An isoleucine on a strand of the target, the sulfur carrier protein of Bizionia paragorgiae, lay against a phenylalanine and a tyrosine of the starting nanobody. All structures and outcomes here were computed predictions, and none was measured at the bench.

Target sequence: MITITVNEKKHSFSHPITLLEVLNQLDSVQNGIAIAINNTIIQKRKWPETTLENNDDVLIITATQGG

Starting nanobody: EVQLVESGGGLVQAGDSLRLSCTASGRTSDILFPAWFRQAPGKEREFVSVINGRGGGSDYADSVRGRFSISADSAKNTVYLQMNSLKPEDTAVYYCAVILLLIRLSRRPREYYDHWGQGTQVTVSS

Co-folded model of the target and the binder:
Amino acid sequence: MITITVNEKKHSFSHPITLLEVLNQLDSVQNGIAIAINNTIIQKRKWPETTLENNDDVLIITATQGG
Amino acid sequence: EVQLVESGGGLVQAGDSLRLSCTASGRTSDILFPAWFRQAPGKEREFVSVINGRGGGSDYADSVRGRFSISADSAKNTVYLQMNSLKPEDTAVYYCAVILLLIRLSRRPREYYDHWGQGTQVTVSS
């Protein structure tokens, strides 16, 4: 089990897990977003091969401008 | 506080190129994840590109990948969007936006862009 932060909320997953699998388990929208892990932008084509580690900080960036 | 000013928009023909600039002033050391968004008439604002200007990579919306390139010049507090092979469907107002580090201390999540420029019009005719 690993614990990561996604948009400042903690989530726990069985390890190993990829970024794409995290998005699928969270039912996240996958179009029109960008993602950073520990402030590094992860290109969409790399999401299926990017493995998360314990304490990773994931930021899902949306097109919504708030409110 | 941060001010963002976009420039470089205009009217061009399909297949042409344009380069947009976004220059930040004010407390620019707090800027996170400069990004470009666009809004076509009658459509919602959509993500175009994002960069981590400290070498943390970049990404693009699928509709522009391979045609657009984002870059940053931190010495000038400026982010660029190079737009190649423009199509009529790229017609939109393009906005530069940033997340400020200090917003993380508020109730707003840092993934929301809360500082936006005024926008620059790009019109691509066939």
């Amino acid at each position: 089990m690993i614990t990561i932060t996604v948009n400042e909320k903690k989530h726990s997953f069985s390890h190993p897990i990829t970024l794409l699998e995290v998005l699928n388990q969270l039912d996240s929208v996958q179009n029109g977003i960008a993602i950073a892990i520990n402030n590094t932008i992860i290109q969409k084509r790399k999401w299926p091969e990017t493995t998360l580690e314990n304490n990773d900080d994931v930021l899902i960036i949306t097109a919504t401008q708030g409110g | 506080e941060v001010q963002l000013v976009e420039s470089g928009g205009g009217l061009v023909q399909a297949g042409d190129s344009l380069r947009l600039s976004c220059t930040a002033s004010g407390r620019t050391s707090d800027i996170l994840f400069p990004a470009w968004f666009r809004q076509a008439p009658g459509k919602e604002r959509e993500f175009v590109s994002v960069i981590n200007g400290r070498g943390g990579g970049s990404d693009y919306a699928d509709s522009v990948r391979g045609r657009f390139s984002i870059s940053a010049d931190s010495a000038k507090n400026t982010v660029y969007l190079q737009m190649n092979s423009l199509k009529p469907e790229d017609t939109a107002v393009y906005y530069c936006a940033v997340i400020l580090l200090l917003i993380r201390l508020s109730r707003r999540p840092r993934e929301y862009y809360d500082h936006w420029g005024q926008g620059t019009q790009v019109t691509v005719s066939s």

Residues are numbered sequentially along each chain, not by an antibody scheme. The isoleucine was target I61, and the rings were binder F33 in CDR1 and Y113 in CDR3. CDR2 ran along target N39 to K44, while the framework contributed F37, F47 and a salt bridge from D62 to target K44. Each candidate was made from, and compared with, the best design so far, called the parent sequence.

## Candidate 1: F33Y+S58T+D59T

Binder F33 sat among target A36, N39, I41, L59 and I61. The backbone of binder S58 hydrogen-bonded to target Q43, while D59 rested on that glutamine and bonded to the backbone of target K44.

In the F33Y+S58T+D59T variant, predicted recognition of the target was far poorer. The binder could not be placed reliably, so no contacts explained the loss. An added hydroxyl may have suited the mostly nonpolar patch badly, but either threonine could also have been responsible.

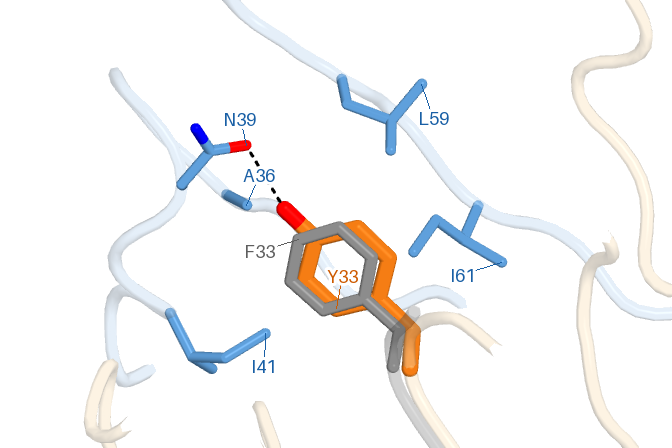
F33Y is shown with the old side chain in gray, the new one in orange, and target A36, N39, I41, L59 and I61 in blue. Here and below, any dashes link polar atoms that lie close in one sampled model; the text follows the consensus of the predictions, so the two can differ.

## Candidate 2: F33T+R110W+Y113Q

Besides F33, these mutations replaced binder R110, which formed a salt bridge with target D57 and leaned on L59, and binder Y113, which covered target I61.

The F33T+R110W+Y113Q variant showed reduced predicted binding. Its position on the target was uncertain. Exchanging both rings for polar side chains plausibly left the hydrophobic surface poorly covered.

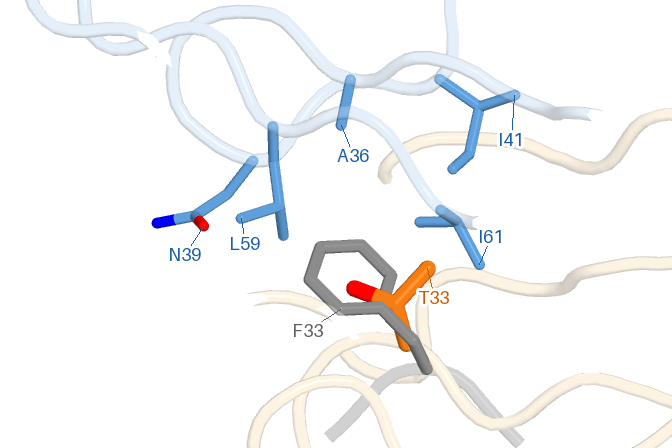
F33T is shown with target A36, N39, I41, L59 and I61.

## Candidate 3: S58V+D59G+Y113L

Binder S58 and D59 held target Q43 and K44, and binder Y113 lay on target I61.

In summary, S58V+D59G+Y113L was a predicted setback. V58 and G59 only grazed the target around I41, and L113 left I61 to brush T62. New packing by binder I99 on target I61 and binder W116 on target A63 apparently did not make up for the lost bonds and ring.

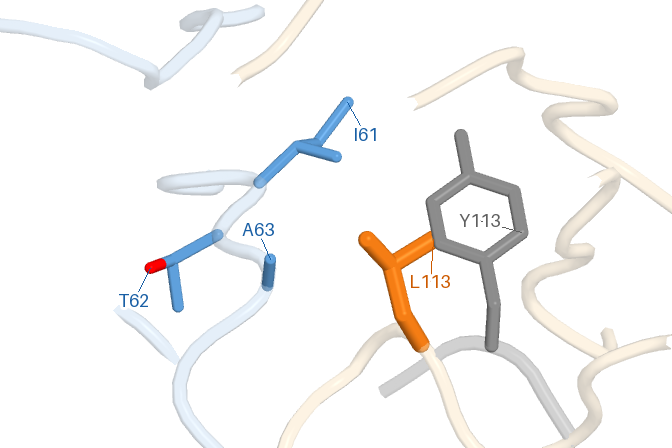
Y113L is shown with target I61, T62 and A63.

## Candidate 4: I99R+Y112L

In CDR3, I99 had no lasting contact with the target, and Y112 only skimmed target T62 and T64.

According to the prediction, I99R+Y112L made the binder better at holding the target, and it became the parent sequence. R99 formed a salt bridge with target E8, and L112 settled against target L59 and I61. Binder F47 and V50 also reached I61. Charge pairing, fuller burial of the hydrophobic strand, or both may have helped.

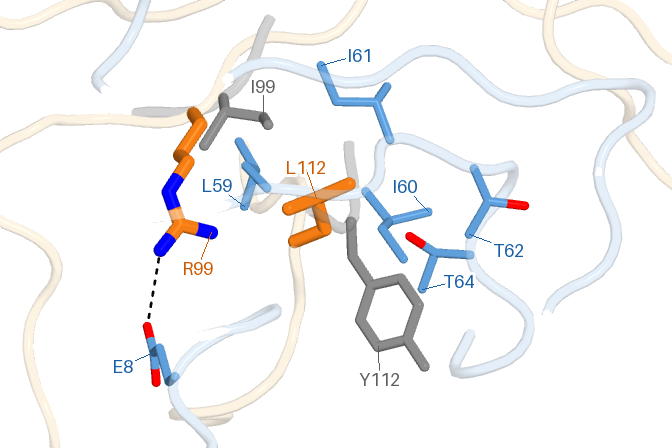
Y112L and I99R are shown with target E8, L59, I61, T62 and T64.

## Candidate 5: G55D+R110F

In the new parent sequence, neither binder G55 nor R110 touched the target consistently.

In the G55D+R110F variant, predicted recognition was better, and both mutations were kept. F110 lay against target E8 and L59, while D55 found no steady partner. Binder R45 and G56 lost hydrogen bonds to the target backbone, so the new ring's packing seemed the likeliest benefit, although it was not tested alone.

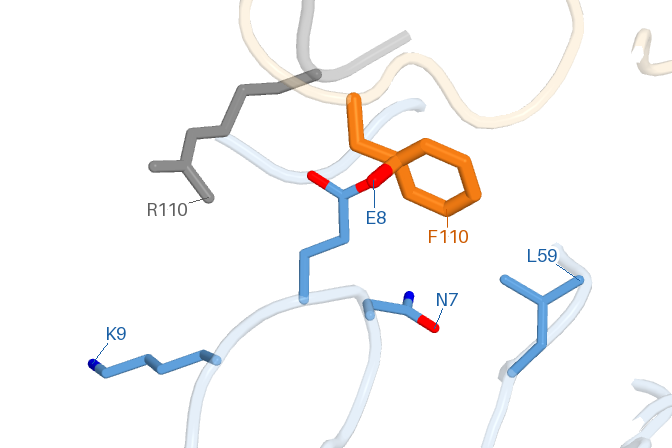
R110F is shown with target N7, E8, K9 and L59.

## Candidate 6: G56R+G57S

Of these CDR2 glycines, G56 had no regular partner and G57 just reached target I41.

The G56R+G57S variant showed essentially unchanged predicted binding and was not kept. S57 pressed against target I41 and hydrogen-bonded to its backbone, binder D55 bonded to target T40, and R56 stayed free. New hydrogen bonds replace bonds to water, which may explain why they brought no evident gain.

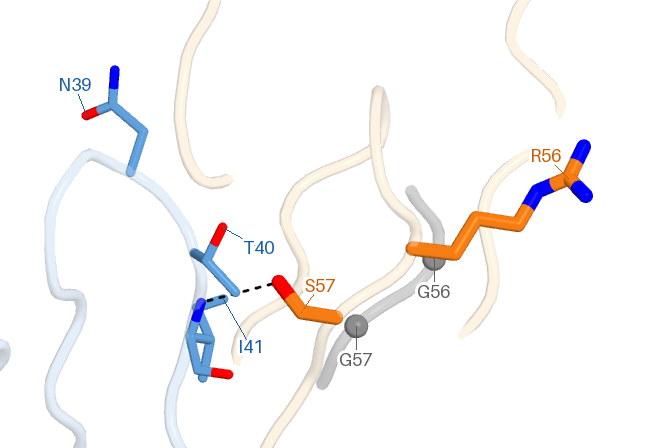
G57S and G56R are shown with target N39, T40 and I41.

## Candidate 7: G57S+R107G

Binder G57, at the edge of target I41, was now mutated together with R107, which had no steady role at the interface.

Overall, G57S+R107G was a neutral change in the prediction, and the parent sequence stood. The S57 and D55 bonds reappeared, G107 stayed off the target, and binder R99 lost its packing against target L59. Small gains and losses may have cancelled.

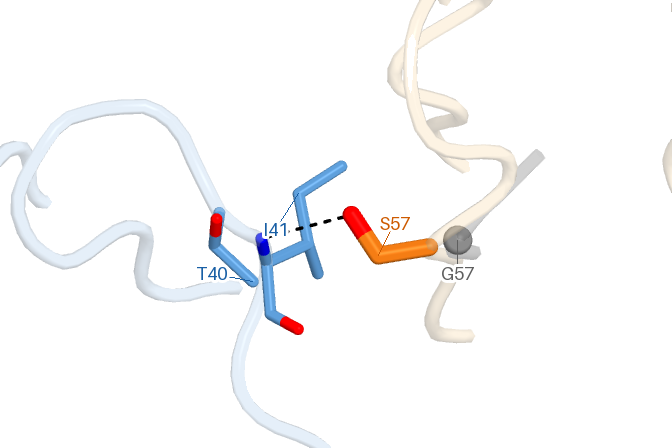
G57S is shown with target T40 and I41.

## Candidate 8: G57S+L101R

The same glycine beside target I41 changed along with binder L101, another CDR3 residue without a stable contact.

According to the prediction, G57S+L101R left the binder no better or worse at holding the target, and it was set aside. The same CDR2 bonds formed, but R101 engaged nothing, and binder R45 and R99 lost packing against target A63 and L59, respectively. The serine's geometry was reproducible but apparently of little net value here.

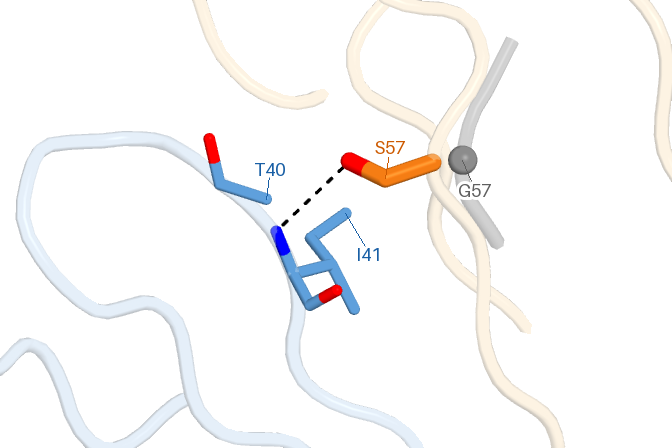
G57S is shown beside target T40 and I41.

## Candidate 9: V50G+Y113T

Binder V50 spanned target I41 and I61, and binder Y113 also rested on I61.

In the V50G+Y113T variant, predicted recognition was much poorer. No dependable arrangement of the complex emerged. Both mutations removed bulk, which probably left gaps over the isoleucines, though their separate effects were unknown.

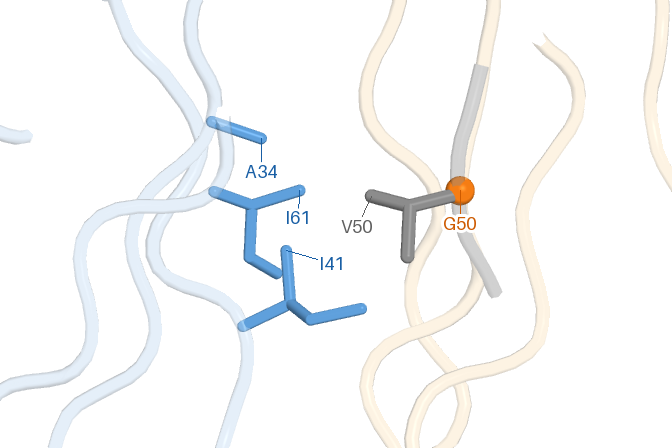
V50G, laid onto the parent sequence's pose, is shown with target A34, I41 and I61.

## Candidate 10: P34V+G57S+I103R

Binder P34 and I103 made no persistent contact, and G57 lightly touched target I41.

The P34V+G57S+I103R variant showed improved predicted binding and became the parent sequence. R103 formed a salt bridge with target E8, and the S57 and D55 bonds returned. V34 stayed out of contact, but binder L32 reached target N39 and Y113 bonded to the backbone of target T62. Because earlier G57S candidates were neutral, the gain probably involved the new charge pair or a CDR1 adjustment on losing proline.

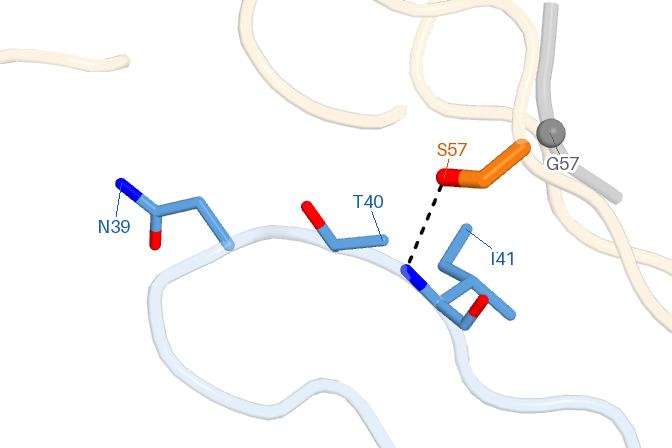
G57S is shown with target N39, T40 and I41.

## Candidate 11: E111P+Y113F

Binder E111 grazed target Q65. Binder Y113 lay against target I61 and Q65 and hydrogen-bonded to the T62 backbone.

The computed verdict on E111P+Y113F was an improvement, and both mutations were carried forward. F113 kept the I61 contact without the hydrogen bond, and P111 still only grazed Q65. Binder R45 and F47 regained target A63 and I61, while F110 left target N7 and L59. The hydroxyl seemed dispensable, and proline may have stiffened the loop.

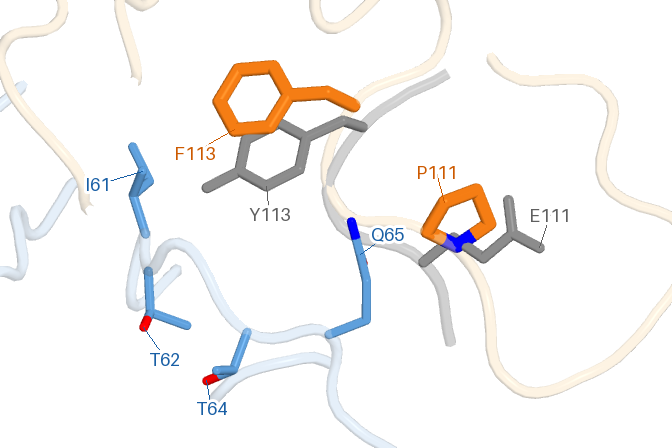
Y113F and E111P are shown with target I61, T62, T64 and Q65.

## Candidate 12: S57H+S58I

Binder S57 touched target I41 and bonded to its backbone, while S58 used its own backbone to bond to target Q43.

According to the prediction, S57H+S58I made the binder worse at holding the target. I58 preserved the backbone bond, but H57 only brushed target T40 and I41. Binder D55 lost its bond to T40, and V50 its contact with target I61. The larger side chains may have unseated CDR2.

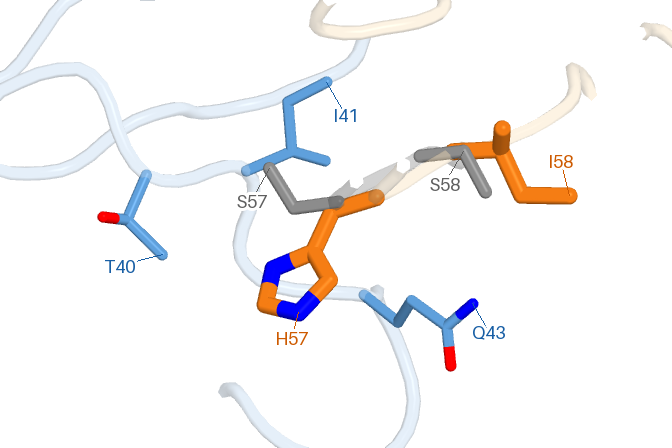
S57H and S58I are shown with target T40, I41 and Q43.

## Candidate 13: V50Q+D59E

Binder V50 covered target I41 and I61, and D59 lay on target Q43 while bonding to the K44 backbone.

In the V50Q+D59E variant, predicted recognition was far poorer. The modelled complex was too uncertain to supply contacts. Glutamine would have put a polar amide between isoleucines, and glutamate, despite keeping the charge, may have been too long for the backbone bond.

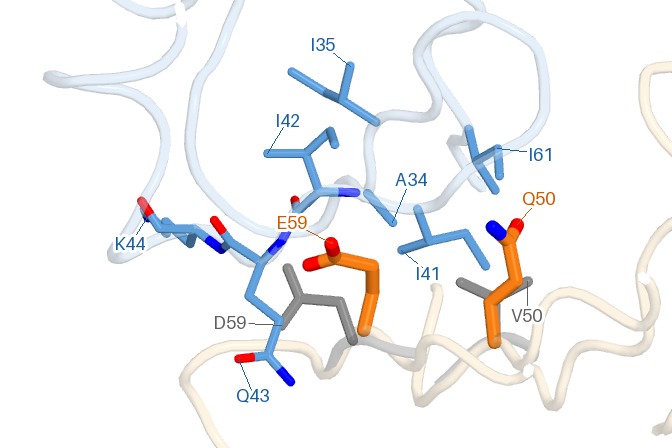
D59E and V50Q, laid onto the parent sequence's pose, are shown with target A34, I41, Q43, K44 and I61.

## Candidate 14: S57G+F110K

Binder S57 held the backbone of target I41, and F110 now rested only on target E8.

The S57G+F110K variant showed roughly unchanged predicted binding, so the parent sequence stayed. G57 scarcely reached I41, binder D55 lost its bond to target T40, and K110 found no stable partner. These contacts therefore seemed peripheral in this background.

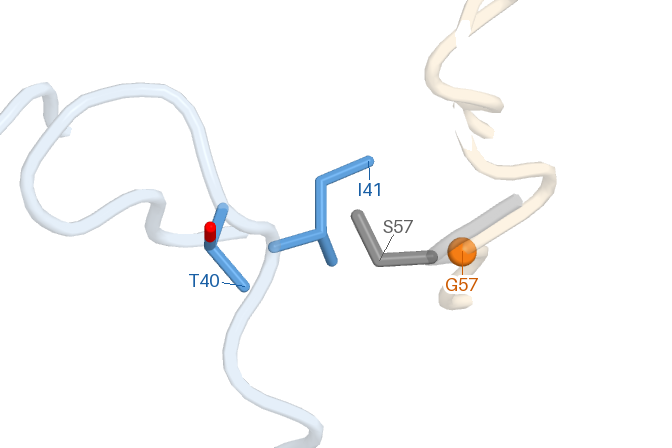
S57G is shown with target T40 and I41.

## Candidate 15: V50P+S57A

Binder V50 and S57 both touched target I41, with the valine also reaching I61.

Taken together, V50P+S57A was a predicted setback. P50 contacted target A34 and I41 but no longer I61, and A57 kept its packing without the hydrogen bond. Since the previous candidate had tolerated losing the serine, proline was the likelier cause, perhaps by distorting the backbone and withdrawing from I61.

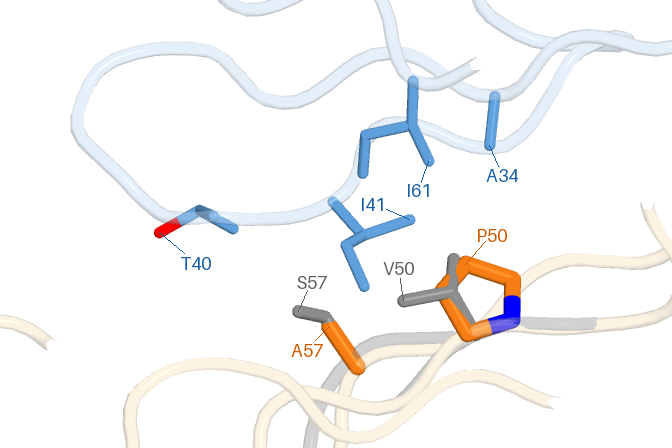
V50P and S57A are shown with target A34, T40, I41 and I61.

## Candidate 16: F33Q+S57Y

Binder F33 still filled the patch of target A36, N39, I41, L59 and I61, and S57 bonded to the I41 backbone.

The F33Q+S57Y variant showed sharply reduced predicted binding. Q33 made only glancing contact with that patch, Y57 leaned on target T40, and binder D55 lost its bond there. Loss of the central ring probably mattered, although the bulky tyrosine may have added to the damage.

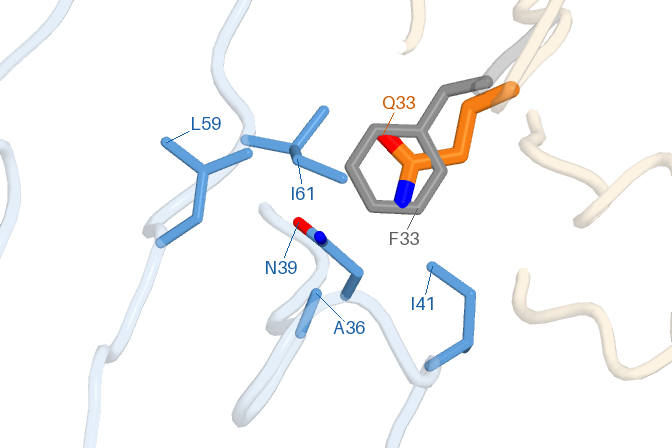
F33Q is shown with target A36, N39, I41, L59 and I61.

## Candidate 17: D59K+R103L

Binder D59 engaged target Q43 and the K44 backbone, whereas R103 by now only skimmed target E8.

According to the prediction, D59K+R103L made the binder far worse at holding the target. K59 turned to target A34 and the I33 backbone, and L103 made no lasting contact. Reversing the charge beside target K44 and giving up its backbone bond was the more plausible cause, though it was not isolated.

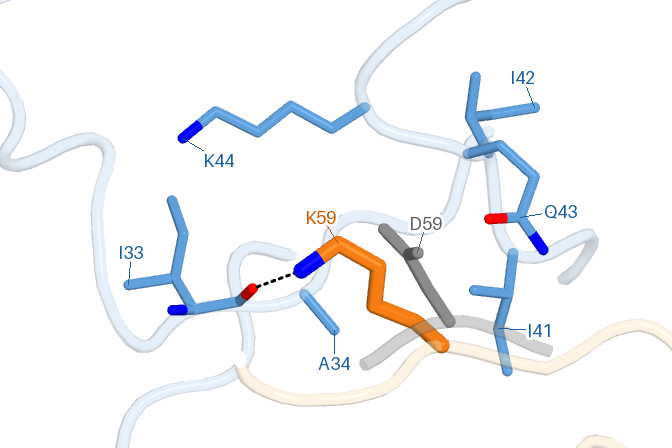
D59K is shown with target I33, A34, Q43 and K44.

## The best design and its lessons

Candidate 11 was the best overall, with a confidently modelled interface and far better predicted binding than the start. It carried P34V+G55D+G57S+I99R+I103R+R110F+E111P+Y112L+Y113F.

Final sequence: EVQLVESGGGLVQAGDSLRLSCTASGRTSDILFVAWFRQAPGKEREFVSVINGRDGSSDYADSVRGRFSISADSAKNTVYLQMNSLKPEDTAVYYCAVRLLLRRLSRRPFPLFDHWGQGTQVTVSS

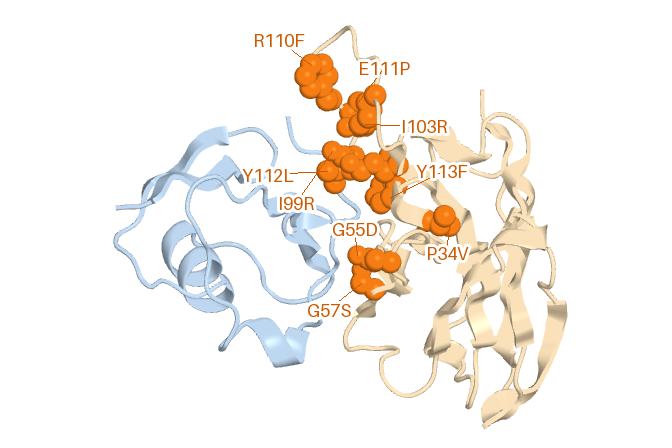
The final complex is shown with the target in pale blue, the binder in pale orange, and the side chains that differ from the start as orange spheres.

Mutations always came in groups, so preferences at single positions remained inferences. The predictions favored nonpolar cover over target I41, L59 and I61, supplied by binder F33, F47, V50 and an aromatic ring at 113. Beside this core, they favored a short acidic side chain at binder 59, against target Q43 and K44, with the D62 salt bridge in place.

At the rim, they favored serine or glycine at binder 57, while 110 accepted phenylalanine or lysine. Leucine at 112, proline at 111 and arginines at 99 and 103 accompanied gains, although neither arginine's salt bridge to target E8 persisted in the final model.

The changes to avoid, by these predictions, were smaller or more polar replacements for binder F33, glycine, proline or glutamine at 50, bulky residues at 57, loss of the ring at 113, and every tested replacement of S58 or D59.